# Fitting a nanobody to a putative quinol monooxygenase

## The starting complex

The target is a putative quinol monooxygenase from Alphaproteobacteria, possibly a single domain of it, and the binder is a nanobody. Every structure here is computed rather than measured, and every effect comes from a prediction of how well the two proteins fit together.

Target sequence: MLIAIVDFHVAAEDRQAAIDFLMDEAPAITAMPGNRGHRVVTNAGTDTHVGLIHEWETPDAFAAYLASPVFSRSGETLRPMMTAPPTSRRLVAEPHDDSAA

Starting nanobody: QVQLQESGGGLVQAGGSLRLSCAASGSISSFTMVTWYRQAPGKQREWVATMLNGKRKYYASSVEGRFTLSRDNAKNTVYLQMNSLKPEDTAVYYCNLHQRGGGYWGQGTQVTVSS

In silico complex, binder last:
């Protein structure tokens, strides 16, 4: 499984617009082959943070998303609102708790 | 339901000016995010400018200083004033309005800048 974590900051008065935009994209992204999750998150300690967590079955499914018009539109639309460069982490994950149950 | 209509495109000489309009009708809650994109033949759509919350304005580096966003709330219209036009500004220009509950596109307006 691939986990993609993106964090960025906007002006506090713009945060809800960024959240709404990302939430309205959710149906298109969750319908893509291999998507396992799409979550918009905020850090409770600030009113400027927006985060995005995606779960993808494979790196190939994630690569297809990166090549999609949806990804291009998201980046072009949101980047001008950002007060600093976004951070992006891409993790390959395996089940950690292999319970004997 | 929201419908958008772009207008104000046309043919203009290099160095000239045009003003594009993006008029919104239907159930408008606010101008939360209004974005202009453009697409030249054979190229991908390119971001041009965004008006956020009807106030903050952002421009692509290729147009900054030449293009200006404004709005008329009484007419539910956002304008893109394009000055010092160059042949490379030739494209179909699209507006997109995003508000709570949806994003909407116009059909586009052609801008052609001759040298």
């Amino acid at each position: 499984m691939l986990i993609a974590i993106v964090d960025f900051h906007v002006a506090a008065e713009d945060r809800q617009a960024a959240i709404d935009f990302l939430m309205d994209e959710a149906p298109a992204i969750t319908a893509m082959p291999g998507n396992r999750g799409h979550r918009v998150v905020t850090n409770a300690g600030t009113d400027t943070h927006v985060g995005l967590i995606h779960e993808w079955e494979t790196p190939d499914a994630f690569a297809a998303y990166l090549a999609s018009p949806v990804f291009s539109r998201s980046g072009e639309t949101l980047r001008p609102m950002m007060t600093a460069p976004p951070t992006s982490r891409r993790l390959v994950a395996e089940p950690h708790d292999d319970s004997a149950a | 339901q929201v419908q958008l209509q772009e207008s104000g495109g046309g043919l203009v000489q290099a160095g000239g000016s045009l003003r594009l309009s993006c008029a919104a009708s239907g159930s408008i809650s606010s101008f939360t995010m209004v974005t202009w994109y453009r697409q030249a033949p054979g190229k991908q759509r390119e971001w041009v400018a965004t008006m956020l919350n009807g106030k903050r304005k952002y421009y692509a580096s290729s147009v900054e200083g030449r293009f200006t966003l404004s709005r008329d709330n009484a007419k539910n219209t956002v304008y893109l004033q394009m000055n010092s036009l160059k042949p490379e500004d030739t494209a179909v220009y699209y507006c997109n309005l995003h508000q709570r509950g949806g994003g909407y596109w116009g059909q586009g307006t052609q801008v052609t800048v001759s040298s």

Residues are numbered sequentially along each chain, without an antibody numbering scheme.

The nanobody sits against a helical surface. In its CDR1 loop, T32 rests on target A17, and M33 on target F21 and M81. In CDR2, L52 lies against target D14 and M81, and Y58 against target P80 and M81, while N53 and R56 make hydrogen bonds and salt bridges, respectively, to target E13 and D14. In CDR3, H98 touches target F21 and hydrogen-bonds to target D24. The framework joins in too: Y37 hydrogen-bonds to target T77, and W47 covers target E76 and P80.

## CDR2 and the middle of CDR3

Problem: What does the nanobody replacement L52->M do to binding?

Solution: Nothing notable; predicted binding holds steady. Methionine keeps leucine's contacts with target D14 and M81 and also reaches target A17, while nanobody M33 loses touch with target M81. One flexible, greasy side chain seems to stand in for another, and leucine stays.

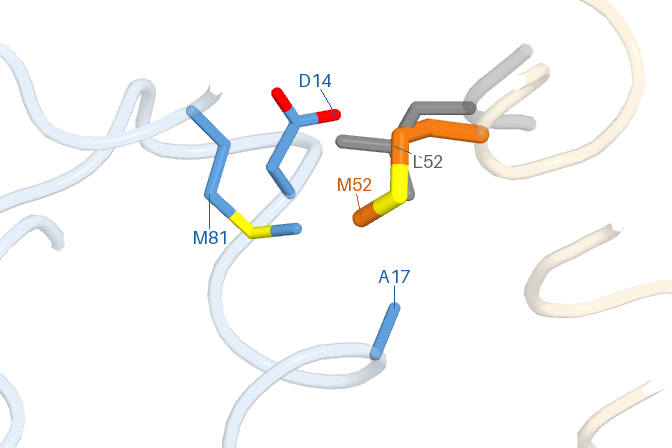
L52->M beside target D14, A17 and M81, with the old side chain gray, the new one orange and target residues blue, as in all the close-ups. In every panel, a dashed line is a polar contact in that particular model; the text counts only contacts that most of the models share.

Problem: Does R100->A, in CDR3, tend to improve or spoil binding?

Solution: It probably spoils predicted binding. Arginine only grazes target Q16 and D20, yet with alanine the model cannot place the nanobody reliably. A positive charge near D20 may be useful even without close contact, and R100 is kept.

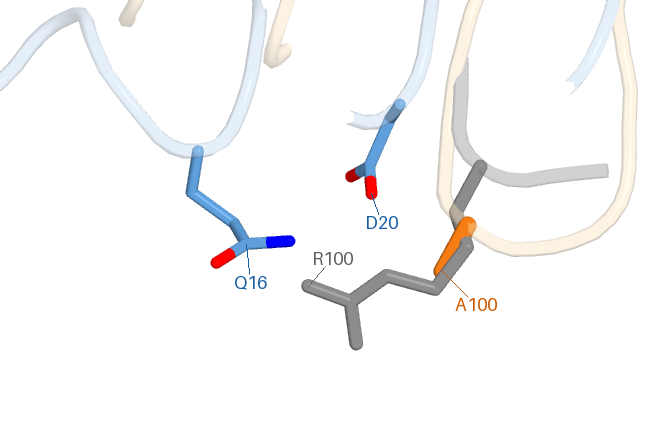
R100->A with target Q16 and D20.

Problem: If L52->H were the only difference from the best design so far, would binding remain the same?

Solution: No, it is predicted to decrease. Leucine's contacts with target D14 and M81 give way to an uncertain pose. A rigid, polar ring is plausibly a poorer partner for M81 than a hydrocarbon chain.

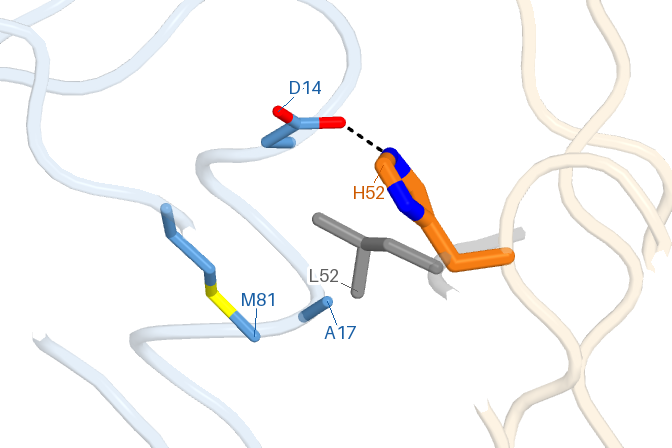
L52->H with target D14, A17 and M81.

Problem: What does K57->P, in CDR2, do to binding?

Solution: It weakens predicted binding. Lysine has no consistent contact with the target, and the proline variant has no dependable pose. Proline restricts the backbone and lacks an amide hydrogen, so it may disturb its neighbors R56 and Y58, which do touch the target.

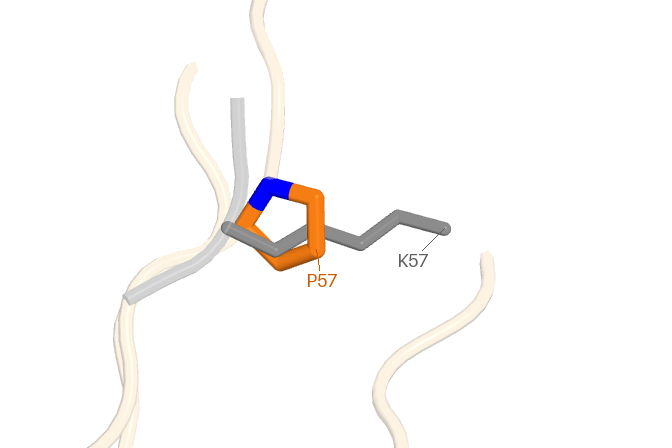
K57->P, with the variant laid onto the earlier design's pose and no target residue near enough to draw.

Problem: Is L52->Y likely to help binding or hurt it?

Solution: It is expected to hurt. As with histidine, the model finds no convincing placement. The space leucine fills beside target D14 and M81 may suit an aliphatic chain better than a ring. The starting design is still the best design so far.

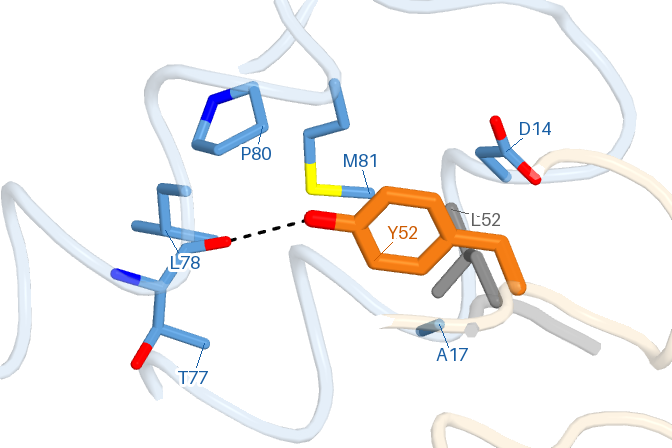
L52->Y among target residues including D14, A17, P80 and M81.

## CDR3 facing target D24 and R73

Problem: Would binding stay the same with N96->E as the only change?

Solution: No, it is predicted to increase greatly. Asparagine, at the base of CDR3, makes no lasting contact, whereas the longer, negatively charged glutamate forms a salt bridge with target R73. Nanobody T32 also gains contact with target Q16 and a hydrogen bond to target D20, so the benefit may extend beyond the charge pair. This becomes the best design so far.

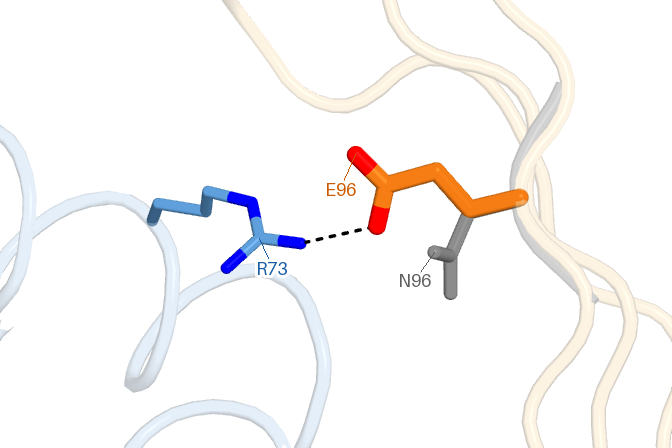
N96->E and target R73, with the old binder laid onto the new pose.

Problem: What does H98->L do to binding?

Solution: It sharply weakens predicted binding. Leucine touches target D20, F21 and D24 as histidine does, but cannot hydrogen-bond to D24. Nanobody E96 now sits close to that same acid, and T32 loses its new contacts. The likely trouble in this setting is two negative charges meeting without histidine's polar ring alongside. H98 stays.

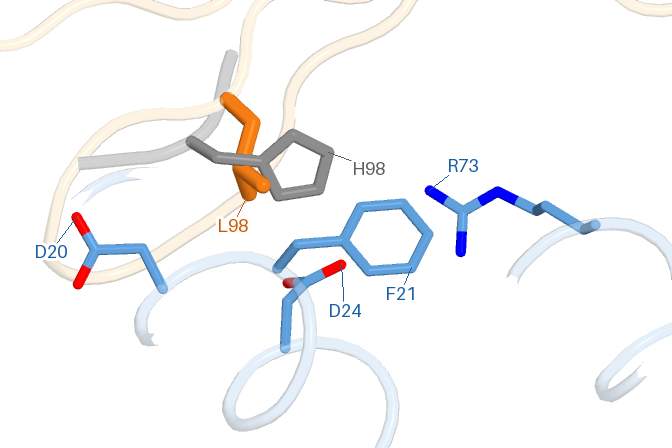
H98->L with target D20, F21, D24 and R73.

Problem: Does G101->S tend to improve or spoil binding?

Solution: It spoils it, according to the prediction. Neither residue holds a contact with the target, though nanobody T32 slips off target Q16. The contacts explain little here; perhaps the CDR3 loop relies on glycine's backbone freedom.

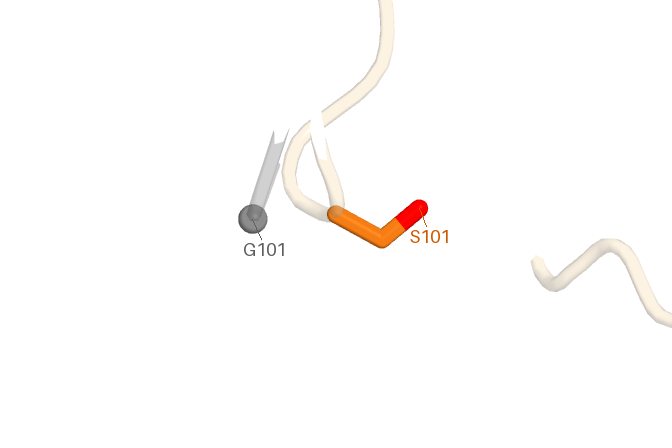
G101->S, with no target residue near enough to draw.

Problem: If H98->L, G101->S and G102->K were made together, would binding remain the same?

Solution: No, it is predicted to fall steeply, and the pose becomes unreliable. The variant gives up histidine's hydrogen bond to target D24 and two glycines, of which G102 just brushes D24. The first two replacements each hurt alone, so this trial says little about the lysine.

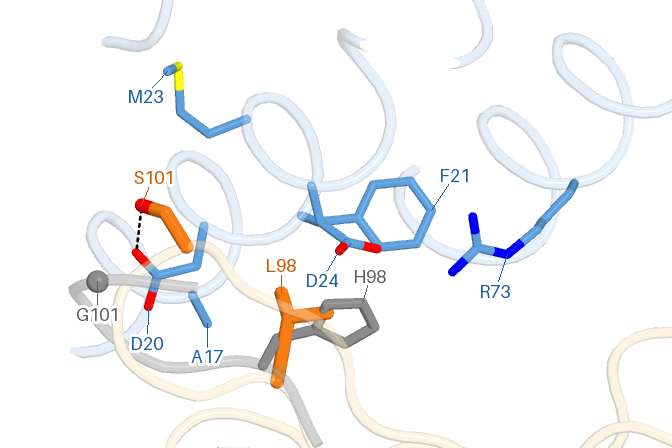
H98->L and G101->S with target residues including D20, F21, D24 and R73.

## Across CDR2 and CDR3

Problem: What do G54->A, E96->F and G101->S together do to binding?

Solution: They greatly weaken predicted binding and leave the placement uncertain. Phenylalanine cannot make glutamate's salt bridge to target R73, while neither glycine has a regular target contact to lose. G101->S is already unfavorable alone, and the loss cannot be pinned on any single replacement.

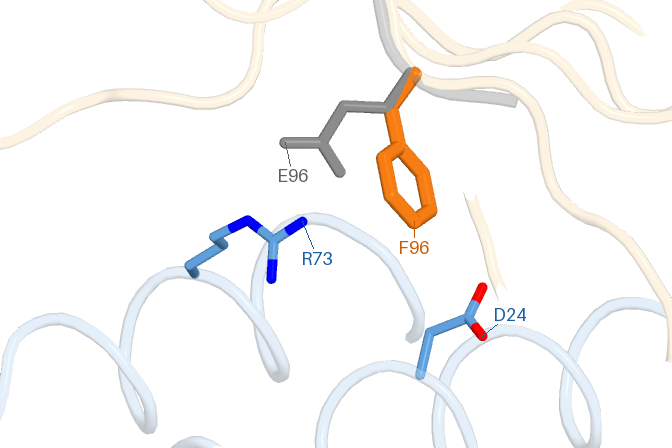
E96->F near target D24 and R73, with the variant laid onto the earlier design's pose.

Problem: Does the combination of N53->H, Y58->F and H98->W improve or spoil binding?

Solution: It spoils predicted binding badly, with no trustworthy pose. Three working positions change at once: N53 hydrogen-bonds to the backbone of target E13, Y58 lies against target P80 and M81, and H98 meets target D20, F21 and D24. Tryptophan's bulk could be a difficulty, but the trial cannot separate the three.

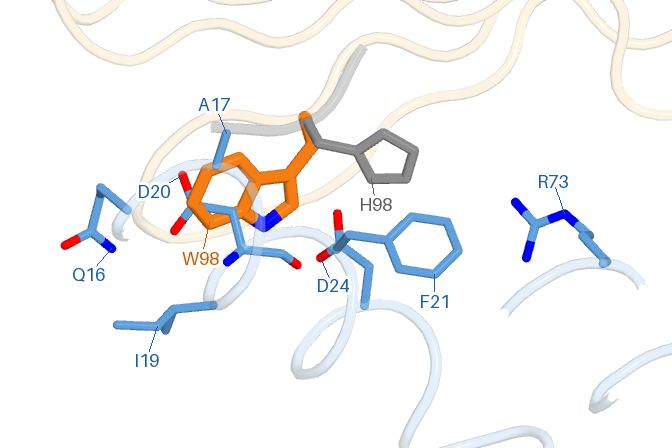
H98->W near target residues including D20, F21 and D24, with the variant laid onto the earlier design's pose.

Problem: Would binding remain the same with G102->K alone?

Solution: No, a large decrease is predicted. Glycine lightly touches target D24, so a positive charge might look like a natural fit, yet the model no longer settles on a pose. The loop may need glycine's flexibility or small size more than it needs a charge.

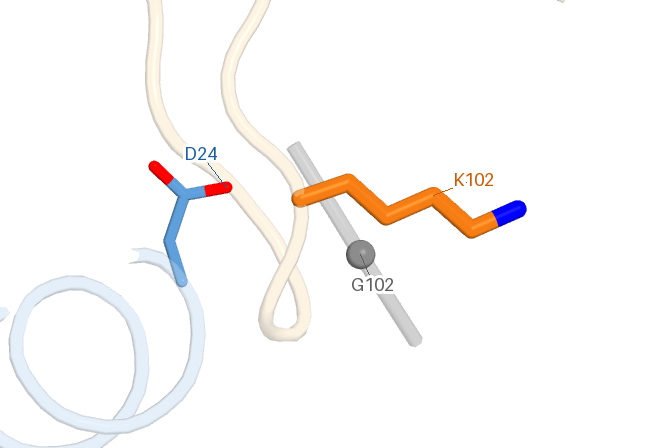
G102->K beside target D24.

Problem: What does L97->K, in CDR3, do to binding?

Solution: It strengthens predicted binding. Both side chains make only glancing contact with target D24, so the contacts do not explain the gain. Longer-range attraction to the acidic surface is one possibility. K97 joins E96 in the best design so far.

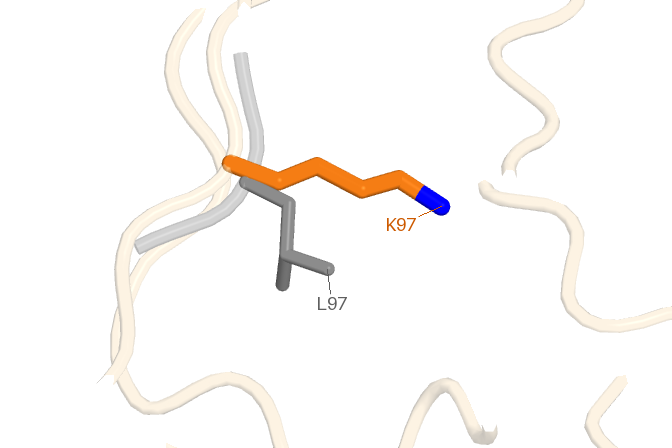
L97->K, with no target residue near enough to draw.

Problem: Do R56->K, E96->F and H98->L together tend to improve or spoil binding?

Solution: They improve it in the prediction, and all three are carried forward. K56 keeps arginine's salt bridges to target E13 and D14 and nestles against D14. F96 trades the salt bridge for close contact with target F21 and R73, and nanobody W105 now meets R73 too. L98 still covers target D20, F21 and D24, without the hydrogen bond. A few contacts go, including nanobody T32 with target Q16.

Why is leucine now acceptable at 98? With glutamate gone from 96, no like charge there faces target D24, and F96 and L98 can form a hydrophobic patch over target F21. That is an inference: K56 and K97 are also new since H98->L was tried alone, and no single replacement can take the credit.

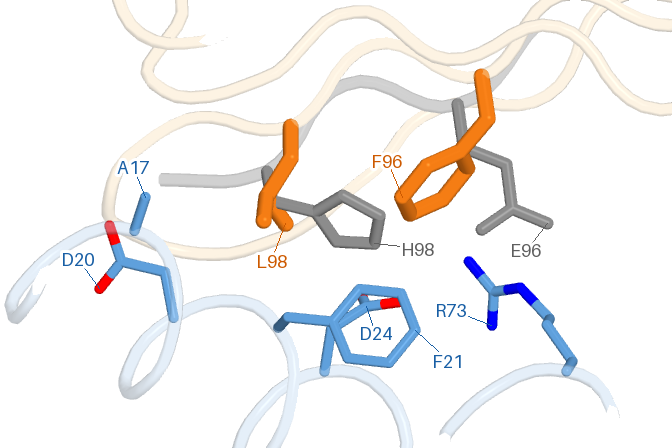
H98->L and E96->F with target A17, D20, F21, D24 and R73.

Problem: If F96->L were the only difference from the best design so far, would binding remain the same?

Solution: No, it is predicted to decrease. Phenylalanine lies against target F21 and R73, whereas leucine only skims F21 and D24. Nanobody Y37 loses a hydrogen bond to R73, and nanobody R45 comes close to that like charge. Hydrophobicity alone seems insufficient: the position appears to need a partner for R73, which either an acid or an aromatic ring can supply.

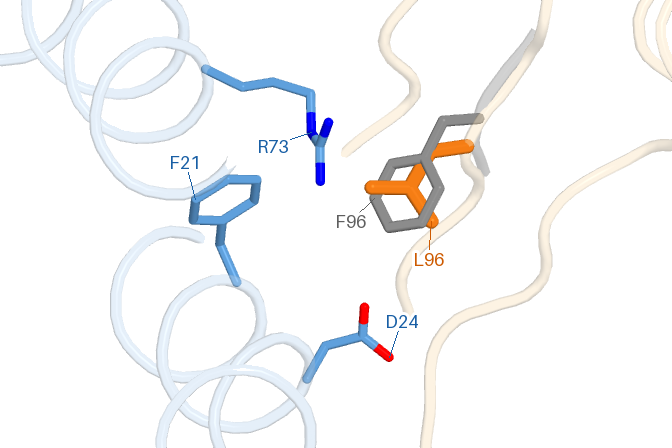
F96->L with target F21, D24 and R73.

Problem: What does G103->N, in CDR3, do to binding?

Solution: It weakens predicted binding. Glycine hydrogen-bonds to target D24 through its backbone; asparagine also hydrogen-bonds to D24 and presses against it. The contacts therefore do not account for the loss, though a cost to loop shape would fit the results at 101 and 102.

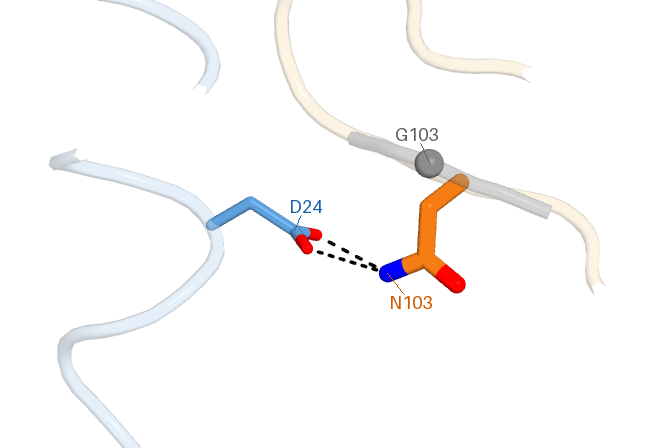
G103->N beside target D24.

## CDR2 against target M81

Problem: Is L52->W likely to improve or spoil binding?

Solution: It spoils predicted binding severely. Tryptophan keeps contact with target M81 and reaches target A17 and A18, but gives up D14, and nanobody Y58 comes away from M81. The large ring seems to disrupt the local fit, in keeping with histidine and tyrosine here.

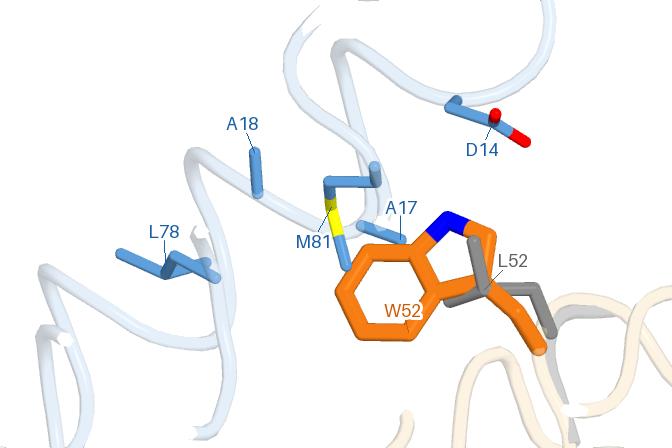
L52->W with target D14, A17, A18, L78 and M81.

Problem: With only Y58->E changed, would binding remain the same?

Solution: No, it is expected to decrease. Tyrosine covers target P80 and M81, while glutamate reaches only P80. Nanobody L52 and K56 also lose their snug fit against target D14. A charged side chain is probably a poor substitute for a broad ring on this nonpolar patch.

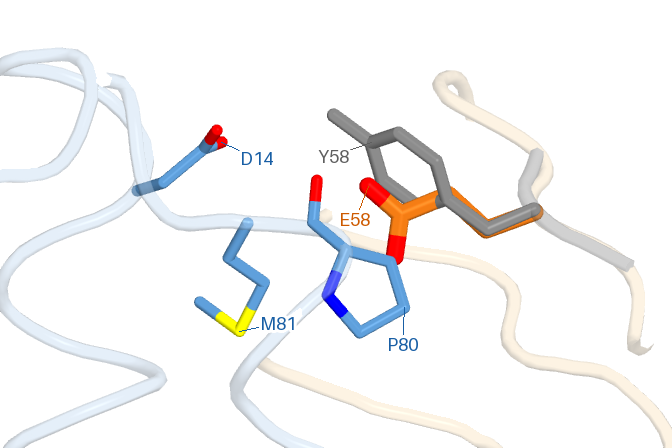
Y58->E with target D14, P80 and M81.

## What this target wants

The best design overall carries R56->K, N96->F, L97->K and H98->L. It has a confidently modelled interface and is predicted to bind far better than the start.

Final nanobody: QVQLQESGGGLVQAGGSLRLSCAASGSISSFTMVTWYRQAPGKQREWVATMLNGKKKYYASSVEGRFTLSRDNAKNTVYLQMNSLKPEDTAVYYCFKLQRGGGYWGQGTQVTVSS

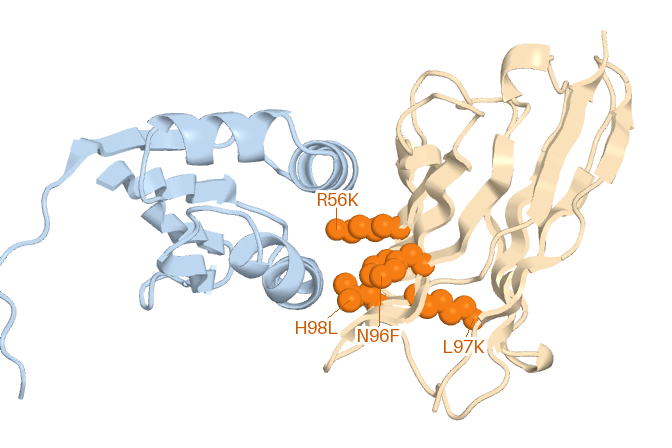
The whole final complex, with the target pale blue, the binder pale orange and the side chains that differ from the start as orange spheres.

At the center, the predictions favor a nanobody residue at 96 that engages target R73. Glutamate works with H98, and phenylalanine works with L98 in the final design, where the pair shares target F21 with nanobody M33. Framework Y37 and W105 also meet R73, while W47 covers target E76, T77 and P80.

Around target M81, the predictions favor an aliphatic side chain at 52, leucine or methionine, and tyrosine over glutamate at 58. The acidic stretches are matched by positive charges: lysine or arginine at 56 for target E13 and D14, and R100, which forms a salt bridge with target D20 in the final design. Lysine is also preferred to leucine at 97, for reasons the contacts leave open.

The predictions argue against rings at 52, proline at 57, leucine at 96, and L98 paired with E96. They also favor leaving the glycines at 101 to 103 alone, even where a new side chain seems to offer a contact with target D24.